The target is a cupin domain protein from Actinomycetes, related to quercetin dioxygenase: MSMAYLAQPEQQQQLEWLDGGTLAILLDGKATDGQLMIGRFDVSEGEAPPYHKHTREDEVFMLIKGTALLWYDDQEMELSEGGIVFLPKNIPHAYRITSKKADLLMVNTPAGIEGMFRYAGRDKATPRPDGFEISPARMAEGADKFGQVILGPPR

The starting design is a 93-residue minibinder: EGTQITLDLPEDELGFVKIIVFKKGDKYSQLLIDKKDKGKWLTEDDPEFKKYRDLFLEALEEQGIDEVLDKYKDDPERKKFLEKIIKDFYKER

Folding the sequences together gives this model.
């Protein structure tokens, strides 16, 4: 049975992610009875994950601020500020941030992808190890564990 | 269905200790991991791709092809993917 849930910004988990970016986990499966995950990225120009697909989740991806190039099924499209895209599960996709800074909302249904980010990312509430960087090996391992299929390098 | 295969590489002069193999359609990609945990991507267009394809096969032979395949006996999708990699990589030698 789903219950109402509220998290103010100071209650939201913050993860260090690629290239010094931050993923805030706004709602996870625990909060939504598995129905959806919502994350918010604060990232910089050039941020680009490996080309991949989700085997478990559909994804909505909205640029609150900034611009990006988006690829899906080998089509290239520009995503402008305020733009939104729906990426069904099993559709290969990639993106690259083209503005200096970007603020983007990610919604996945059902929940689950937060496991991969928690596996490979660093919880910012903990002390940062000197010289910390996201491990490519751990990211690949996390993708494998949580149903993300890496298809190739960033585009 | 796409998955990934990870193999430890023997000590080599270039510093890479692990390789992860991925596939999209007919094309393979490799992610090489050095001992500082830094990654380097190679695609089939990269001049070094053939070298690490050959090193993957050499490492697999040293570890025992049948022994490595048997480790995936309870993961048929991954075992099938490794069998495909082996077939494709040997065909290109």
């Amino acid at each position: 049975m789903s219950m109402a849930y509220l998290a103010q910004p100071e209650q939201q988990q913050q993860l260090e992610w690629l290239d010094g970016g931050t993923l805030a986990i706004l709602l996870d499966g625990k909060a939504t009875d598995g129905q959806l995950m919502i994350g918010r990225f604060d990232v910089s120009e050039g941020e680009a994950p490996p080309y991949h697909k989700h085997t478990r989740e559909d994804e909505v991806f909205m640029l609150i601020k900034g611009t990006a190039l988006l690829w899906y099924d080998d089509q290239e499209m520009e995503l402008s500020e305020g733009g939104i895209v729906f990426l069904p599960k099993n559709i290969p996709h990639a993106y690259r941030i083209t503005s200096k800074k970007a603020d983007l909302l990610m919604v996945n249904t059902p929940a689950g992808i937060e496991g991969m980010f928690r596996y490979a990312g660093r919880d910012k509430a903990t002390p940062r190890p000197d010289g910390f960087e996201i491990s490519p090996a751990r990211m690949a391992e996390g993708a494998d564990k949580f149903g993300q299929v890496i298809l190739g390098p960033p585009r | 269905e796409g998955t990934q295969i990870t193999l430890d590489l023997p000590e080599d002069e270039l510093g890479f200790v692990k390789i992860i193999v991925f596939k999209k359609g007919d094309k393979y990609s490799q992610l090489l991991i050095d001992k500082k945990d830094k990654g380097k991507w190679l695609t089939e267009d990269d001049p070094e791709f053939k070298k690490y394809r050959d090193l993957f096969l050499e490492a697999l032979e040293e570890q025992g092809i049948d022994e490595v395949l048997d480790k995936y006996k309870d993961d048929p999708e991954r075992k099938k993917f490794l069998e495909k990699i082996i077939k494709d990589f040997y065909k290109e030698r």

The site comprises a target helix running through Pro136, Ala137, Ala140, Glu141 and Asp144, a strand from Val149 to Pro153, and nearby Pro50, Tyr51, Glu133, Ser135 and Pro154. All structures and changes in binding here come from computation, not experiment. Swaps are always in the binder, and each trial is compared with the working design, the best so far.

Should we prioritize glycine in place of Glu1, leucine in place of Gln30 and lysine in place of Arg78? Glu1 grazes the target's Lys53 and Val149, Gln30 has no steady contact, and helical Arg78 forms a salt bridge with the target's Asp144.

Yes, predicted binding rises, and all three swaps enter the working design. Lys78 keeps the bridge, Gly1 brushes only Lys53, and Leu30 makes no lasting contact. These small differences neither explain the gain nor single out a swap.

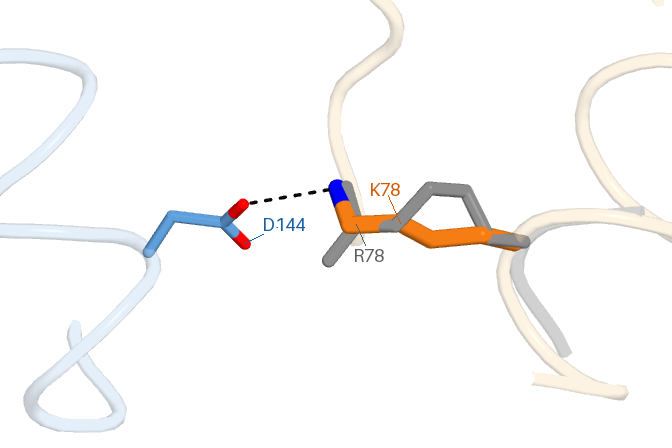
Lysine in place of Arg78 near Asp144, with the old side chain gray, the new one orange and target residues blue. In every panel, a dashed line is a polar contact in that particular model; only those that persist from model to model count as bonds in the text.

Does a variant with isoleucine in place of Ser29, glutamine in place of Leu31 and serine in place of Asp37 outperform the working design? Ser29 skims the target's Leu151 to Pro153, Leu31 grazes its Pro136, and Asp37 hydrogen-bonds to its Ser135.

No, it is predicted to underperform badly, with no reliable bound arrangement. Crowding at position 29 or lost hydrophobic packing at 31 could be responsible, but the swaps cannot be separated.

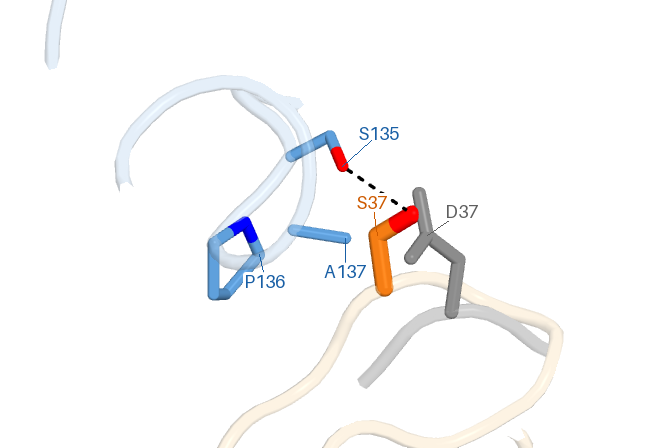
Serine in place of Asp37, with the target's Ser135, Pro136 and Ala137.

How is recognition affected by isoleucine in place of Gln4, leucine in place of Lys24 and glycine in place of Asp37? Gln4, in a loop, hydrogen-bonds to the backbone of the target's Ala140 and rests against Asp144. Lys24, on a strand, lies against the target's Tyr51 and Leu151 and pairs with its Asp74. Asp37 bonds to Ser135.

Predicted recognition suffers severely, and the binder cannot be placed with confidence. None of the new side chains can hydrogen-bond, which may be the cause.

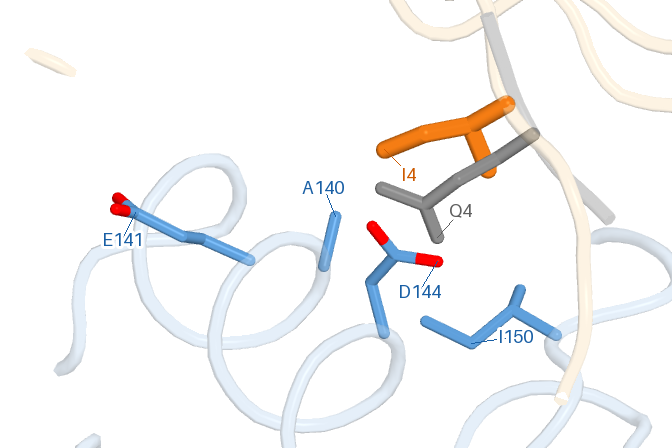
Isoleucine in place of Gln4, with the target's Ala140, Glu141, Asp144 and Ile150.

Is lysine in place of Thr3 worth prioritizing? This loop threonine lightly touches the target's Asp144 and Val149.

Not particularly; predicted binding is about unchanged. Lys3 finds no steady partner, suggesting that a positive charge gains little merely by being near Asp144.

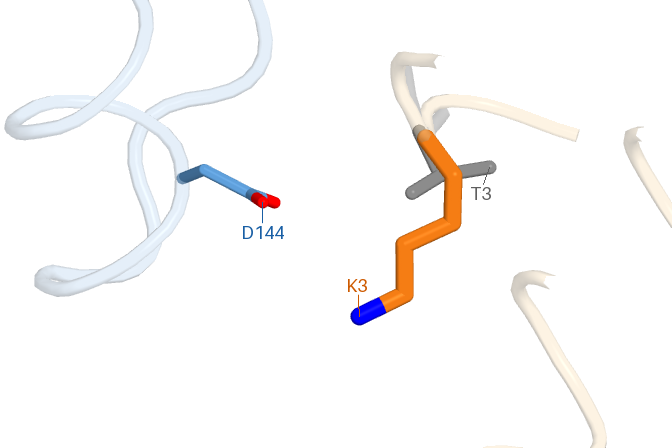
Lysine in place of Thr3, with the target's Asp144.

Do tyrosine in place of Lys24, alanine in place of Ser29 and serine in place of Asp37 beat the working design? The old residues supply the Asp74 bridge and neighbouring packing, a light touch on the target strand, and the Ser135 bond, respectively.

No, the two are predicted to perform alike. Tyr24 lies against the target's Tyr51, Pro92 and Leu151, Ala29 still skims the strand, and Ser37 only grazes Ser135 and Pro136. Both polar links look dispensable, unless the new packing compensates. Ser37 alone is thus an unlikely cause of the second trial's collapse.

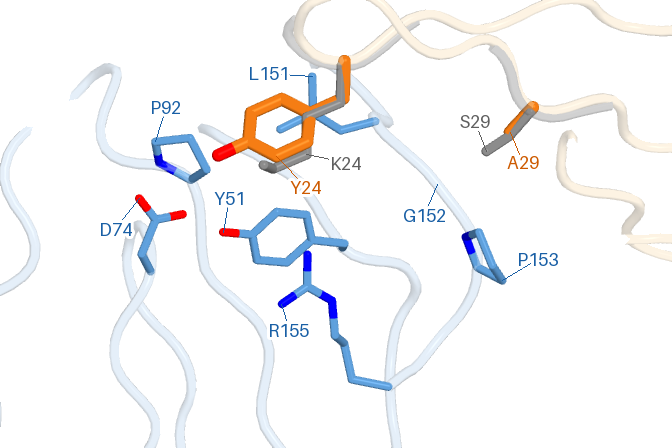
Tyrosine in place of Lys24 and alanine in place of Ser29, with the target's Tyr51, Asp74, Pro92 and Leu151 to Pro153.

What happens to recognition with serine in place of Gly2, methionine in place of Lys18 and alanine in place of Leu31? Gly2 brushes the target's Val149, Lys18 has no steady contact, and Leu31 grazes Pro136.

Modelled recognition suffers greatly, leaving no dependable complex. Such faint contacts do not explain it. Leu31 also changed in the second trial, so it may support the binder's own fold.

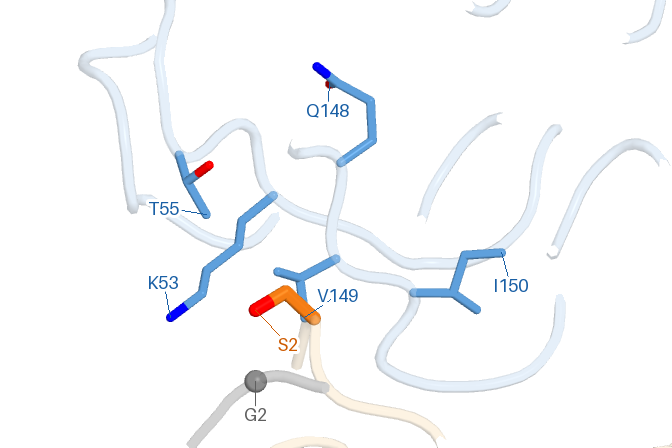
Serine in place of Gly2, overlaid on the working design's pose, with the target's Lys53, Val149 and Ile150.

Should we prioritize proline in place of Gly2, glycine in place of Phe22 and arginine in place of Lys24? Gly2 brushes Val149, Phe22 sits on a strand against the target's Ile150, and Lys24 meets Tyr51, Leu151 and Asp74.

No, predicted binding falls steeply, and no convincing pose emerges. Glycine removes a hydrophobic ring and tends to weaken strands, making it a plausible cause, though either other swap could contribute.

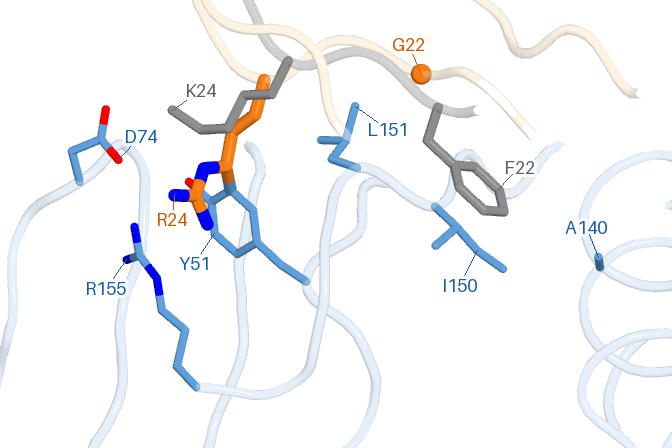
Arginine in place of Lys24 and glycine in place of Phe22, with the target's Tyr51, Asp74, Ile150 and Leu151.

Does aspartate in place of Lys24 outperform the working design? The lysine packs against Tyr51 and Leu151 and bridges to Asp74.

Yes, it is predicted to outperform, and Asp24 joins the working design. It keeps only the Leu151 contact, so the contacts do not account for the gain. The Asp74 bridge appears unnecessary, and a short polar side chain may simply fit this edge better.

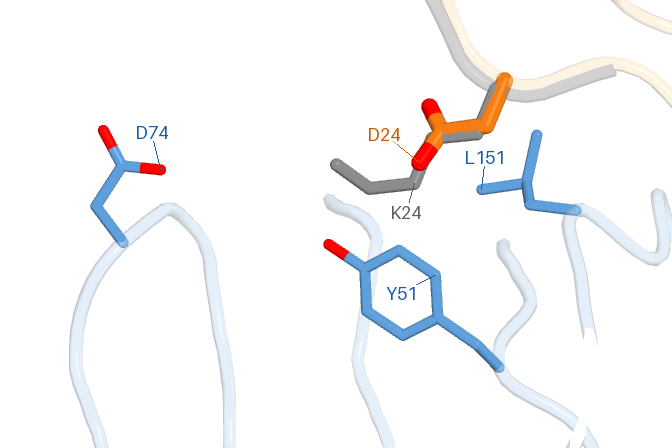
Aspartate in place of Lys24, with the target's Tyr51, Asp74 and Leu151.

How does asparagine in place of Lys38 affect recognition? This strand lysine forms a salt bridge with Glu133, in a target loop.

Predicted recognition looks essentially the same. Asn38 loses the bridge and just brushes Pro136. Ion pairs exposed to water often contribute little, which may be the case here.

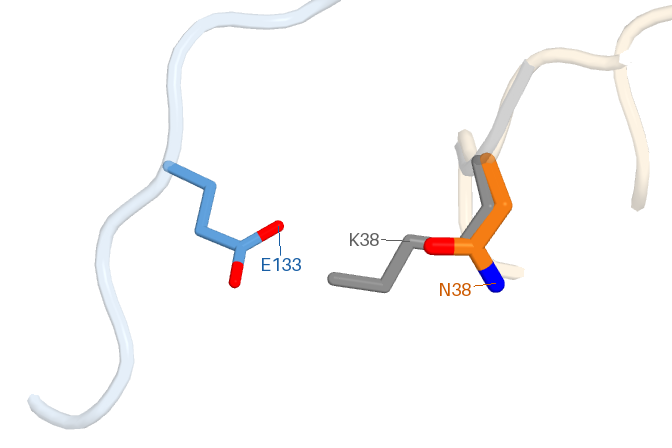
Asparagine in place of Lys38, with the target's Glu133.

Should threonine in place of Ser29, glutamine in place of Asp37 and histidine in place of Lys78 take priority? Ser29 skims the target strand, Asp37 bonds to Ser135, and Lys78 pairs with Asp144.

There is no particular reason; computed binding holds about level. Thr29 hydrogen-bonds to the Leu151 backbone and lies against the target's Gly152, Gln37 grazes Ser135 to Ala137, and His78 hydrogen-bonds to Asp144. Gains and losses may cancel.

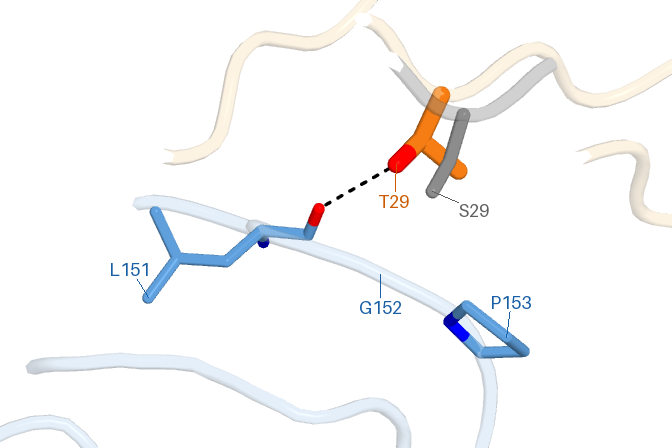
Threonine in place of Ser29, with the target's Leu151, Gly152 and Pro153.

Do alanine in place of Gln4, glutamate in place of Asp24 and glutamate in place of Lys78 outperform the working design? Gln4 holds Ala140 and Asp144, Asp24 rests on Leu151, and Lys78 bridges to Asp144.

No, they are predicted to underperform by a wide margin. Ala4 loses steady contact, Glu78 puts a negative charge beside Asp144, and the binder's Ile33 leaves Ala137, although Glu24 adds contact with Tyr51. Repulsion and a looser grip on the target helix are likely causes.

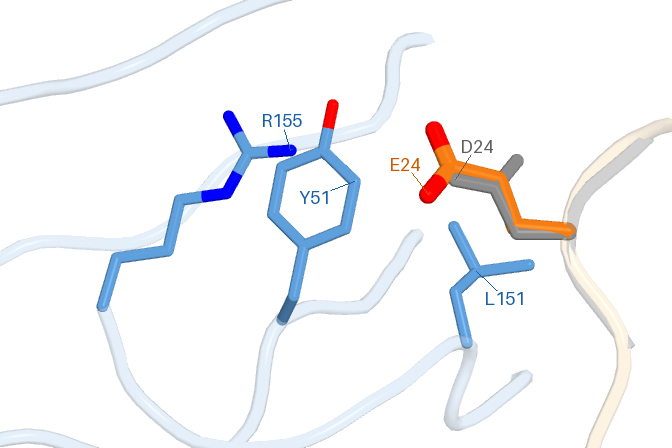
Glutamate in place of Asp24, with the target's Tyr51, Leu151 and Arg155.

What do leucine in place of Gln4, arginine in place of Ile33 and glutamate in place of Lys38 do to recognition? Gln4 bonds to Ala140, Ile33 reaches from a strand to the target's Pro136 and Ala137, and Lys38 pairs with Glu133.

Predicted recognition suffers heavily, with no trustworthy placement. Leucine cannot make glutamine's hydrogen bond, and charged arginine seems ill suited to a nonpolar patch, but neither is tested alone.

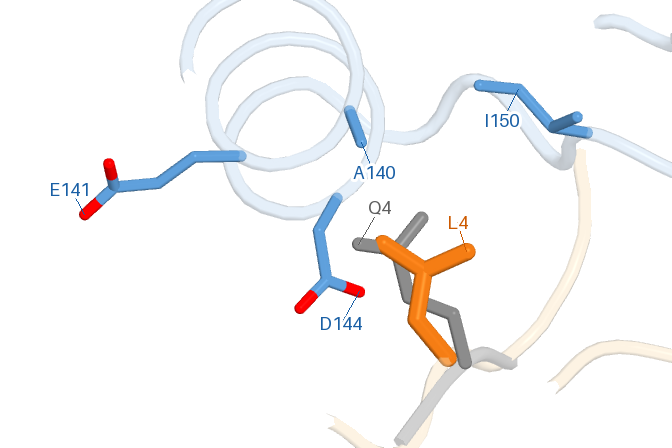
Leucine in place of Gln4, overlaid on the working design's pose, with the target's Ala140, Glu141, Asp144 and Ile150.

Should we prioritize valine in place of Asp24? The aspartate rests against the target's Leu151.

No, predicted binding falls sharply. Val24 still touches Leu151, so the contacts leave the drop unexplained. Branching close to the backbone or the loss of polarity may be unfavorable here, despite the hydrophobic neighbour.

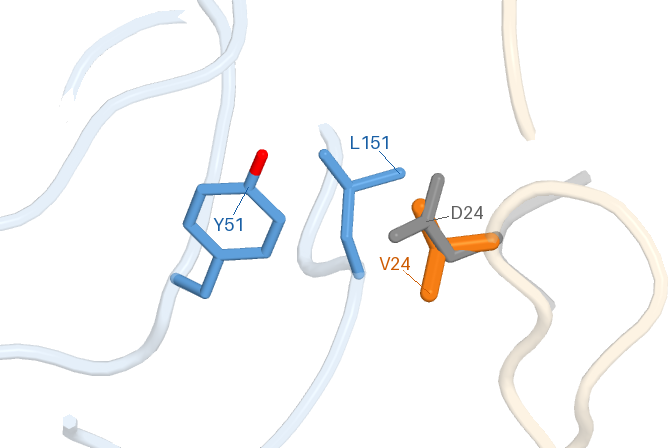
Valine in place of Asp24, with the target's Tyr51 and Leu151.

Does a variant with glutamate in place of Gln4, lysine in place of Ile20 and alanine in place of Phe22 outperform the working design? Gln4 bonds to Ala140, Ile20 grazes the target's Ala137 and Ala140, and Phe22 covers Ile150.

No, it is predicted to do far worse. Glu4 loses the bond and sits against like-charged Asp144, Lys20 meets Ala140, and Ala22 touches Leu151 instead of Ile150. The binder's Asp24 picks up Tyr51, while its Trp41 loses Pro50. The interface seems to shift, perhaps because both the amide and the ring are gone.

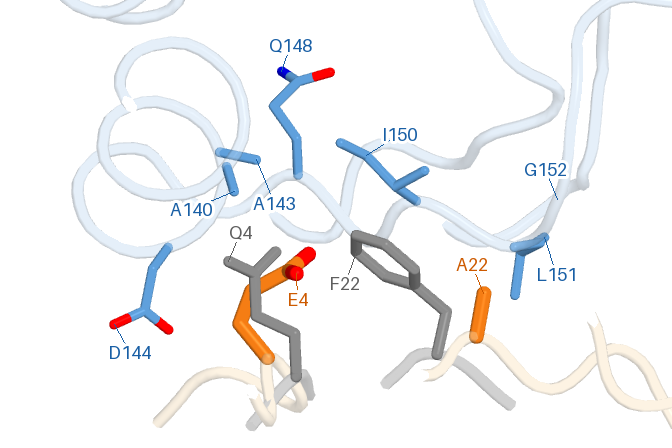
Glutamate in place of Gln4 and alanine in place of Phe22, with the target's Ala140, Asp144, Ile150 and Leu151.

What effect does glutamate in place of Lys38 have on recognition by itself? The lysine bridges to the target's Glu133.

Modelled recognition stays much the same. Glu38, like Asn38, merely brushes Pro136. This suggests that the bridge is optional and that the twelfth trial's collapse owes more to Leu4 or Arg33.

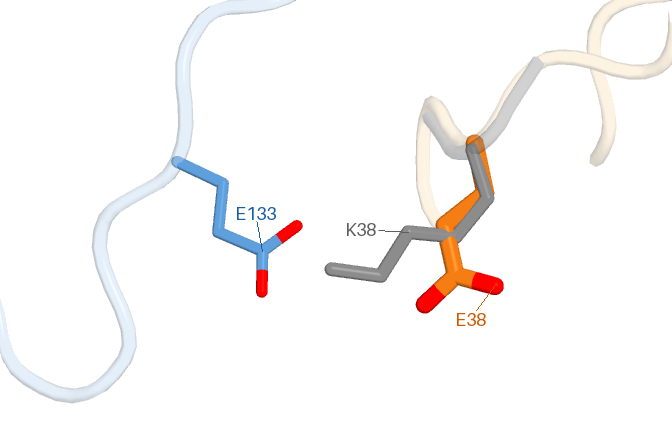
Glutamate in place of Lys38, with the target's Glu133.

The best design overall carries Gly1, Asp24, Leu30 and Lys78. It is predicted to bind far better than the starting design, with a confidently modelled interface: GGTQITLDLPEDELGFVKIIVFKDGDKYSLLLIDKKDKGKWLTEDDPEFKKYRDLFLEALEEQGIDEVLDKYKDDPEKKKFLEKIIKDFYKER

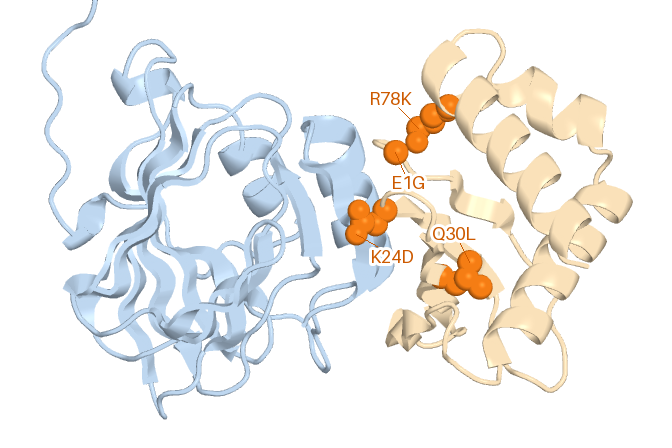
The final complex, with the target pale blue, the binder pale orange and side chains that differ from the start as orange spheres.

The predictions favor a hydrophobic centre on the binder, with Phe22 on the target's Ile150, Ile33 on Pro136 and Ala137, and Trp41 across Pro50, Ile150 and Gly152 to Pro154, beside Thr43 on Pro153. Trp41 and Thr43 are never varied, so their roles rest on structure alone. At the target helix, the predictions favor glutamine at binder position 4 for the Ala140 backbone and a positive charge or hydrogen-bond donor at 78 for Asp144. Aspartate is preferred at 24, small residues are tolerated at 29, and positions 3, 37 and 38 appear forgiving.

The clearest swap to avoid is valine at 24. Acids facing Asp144, a shrunken side chain at 22, arginine at 33 and replacements for Gly2, Gln4 or Leu31 all accompany large predicted losses, though only in combination with other swaps.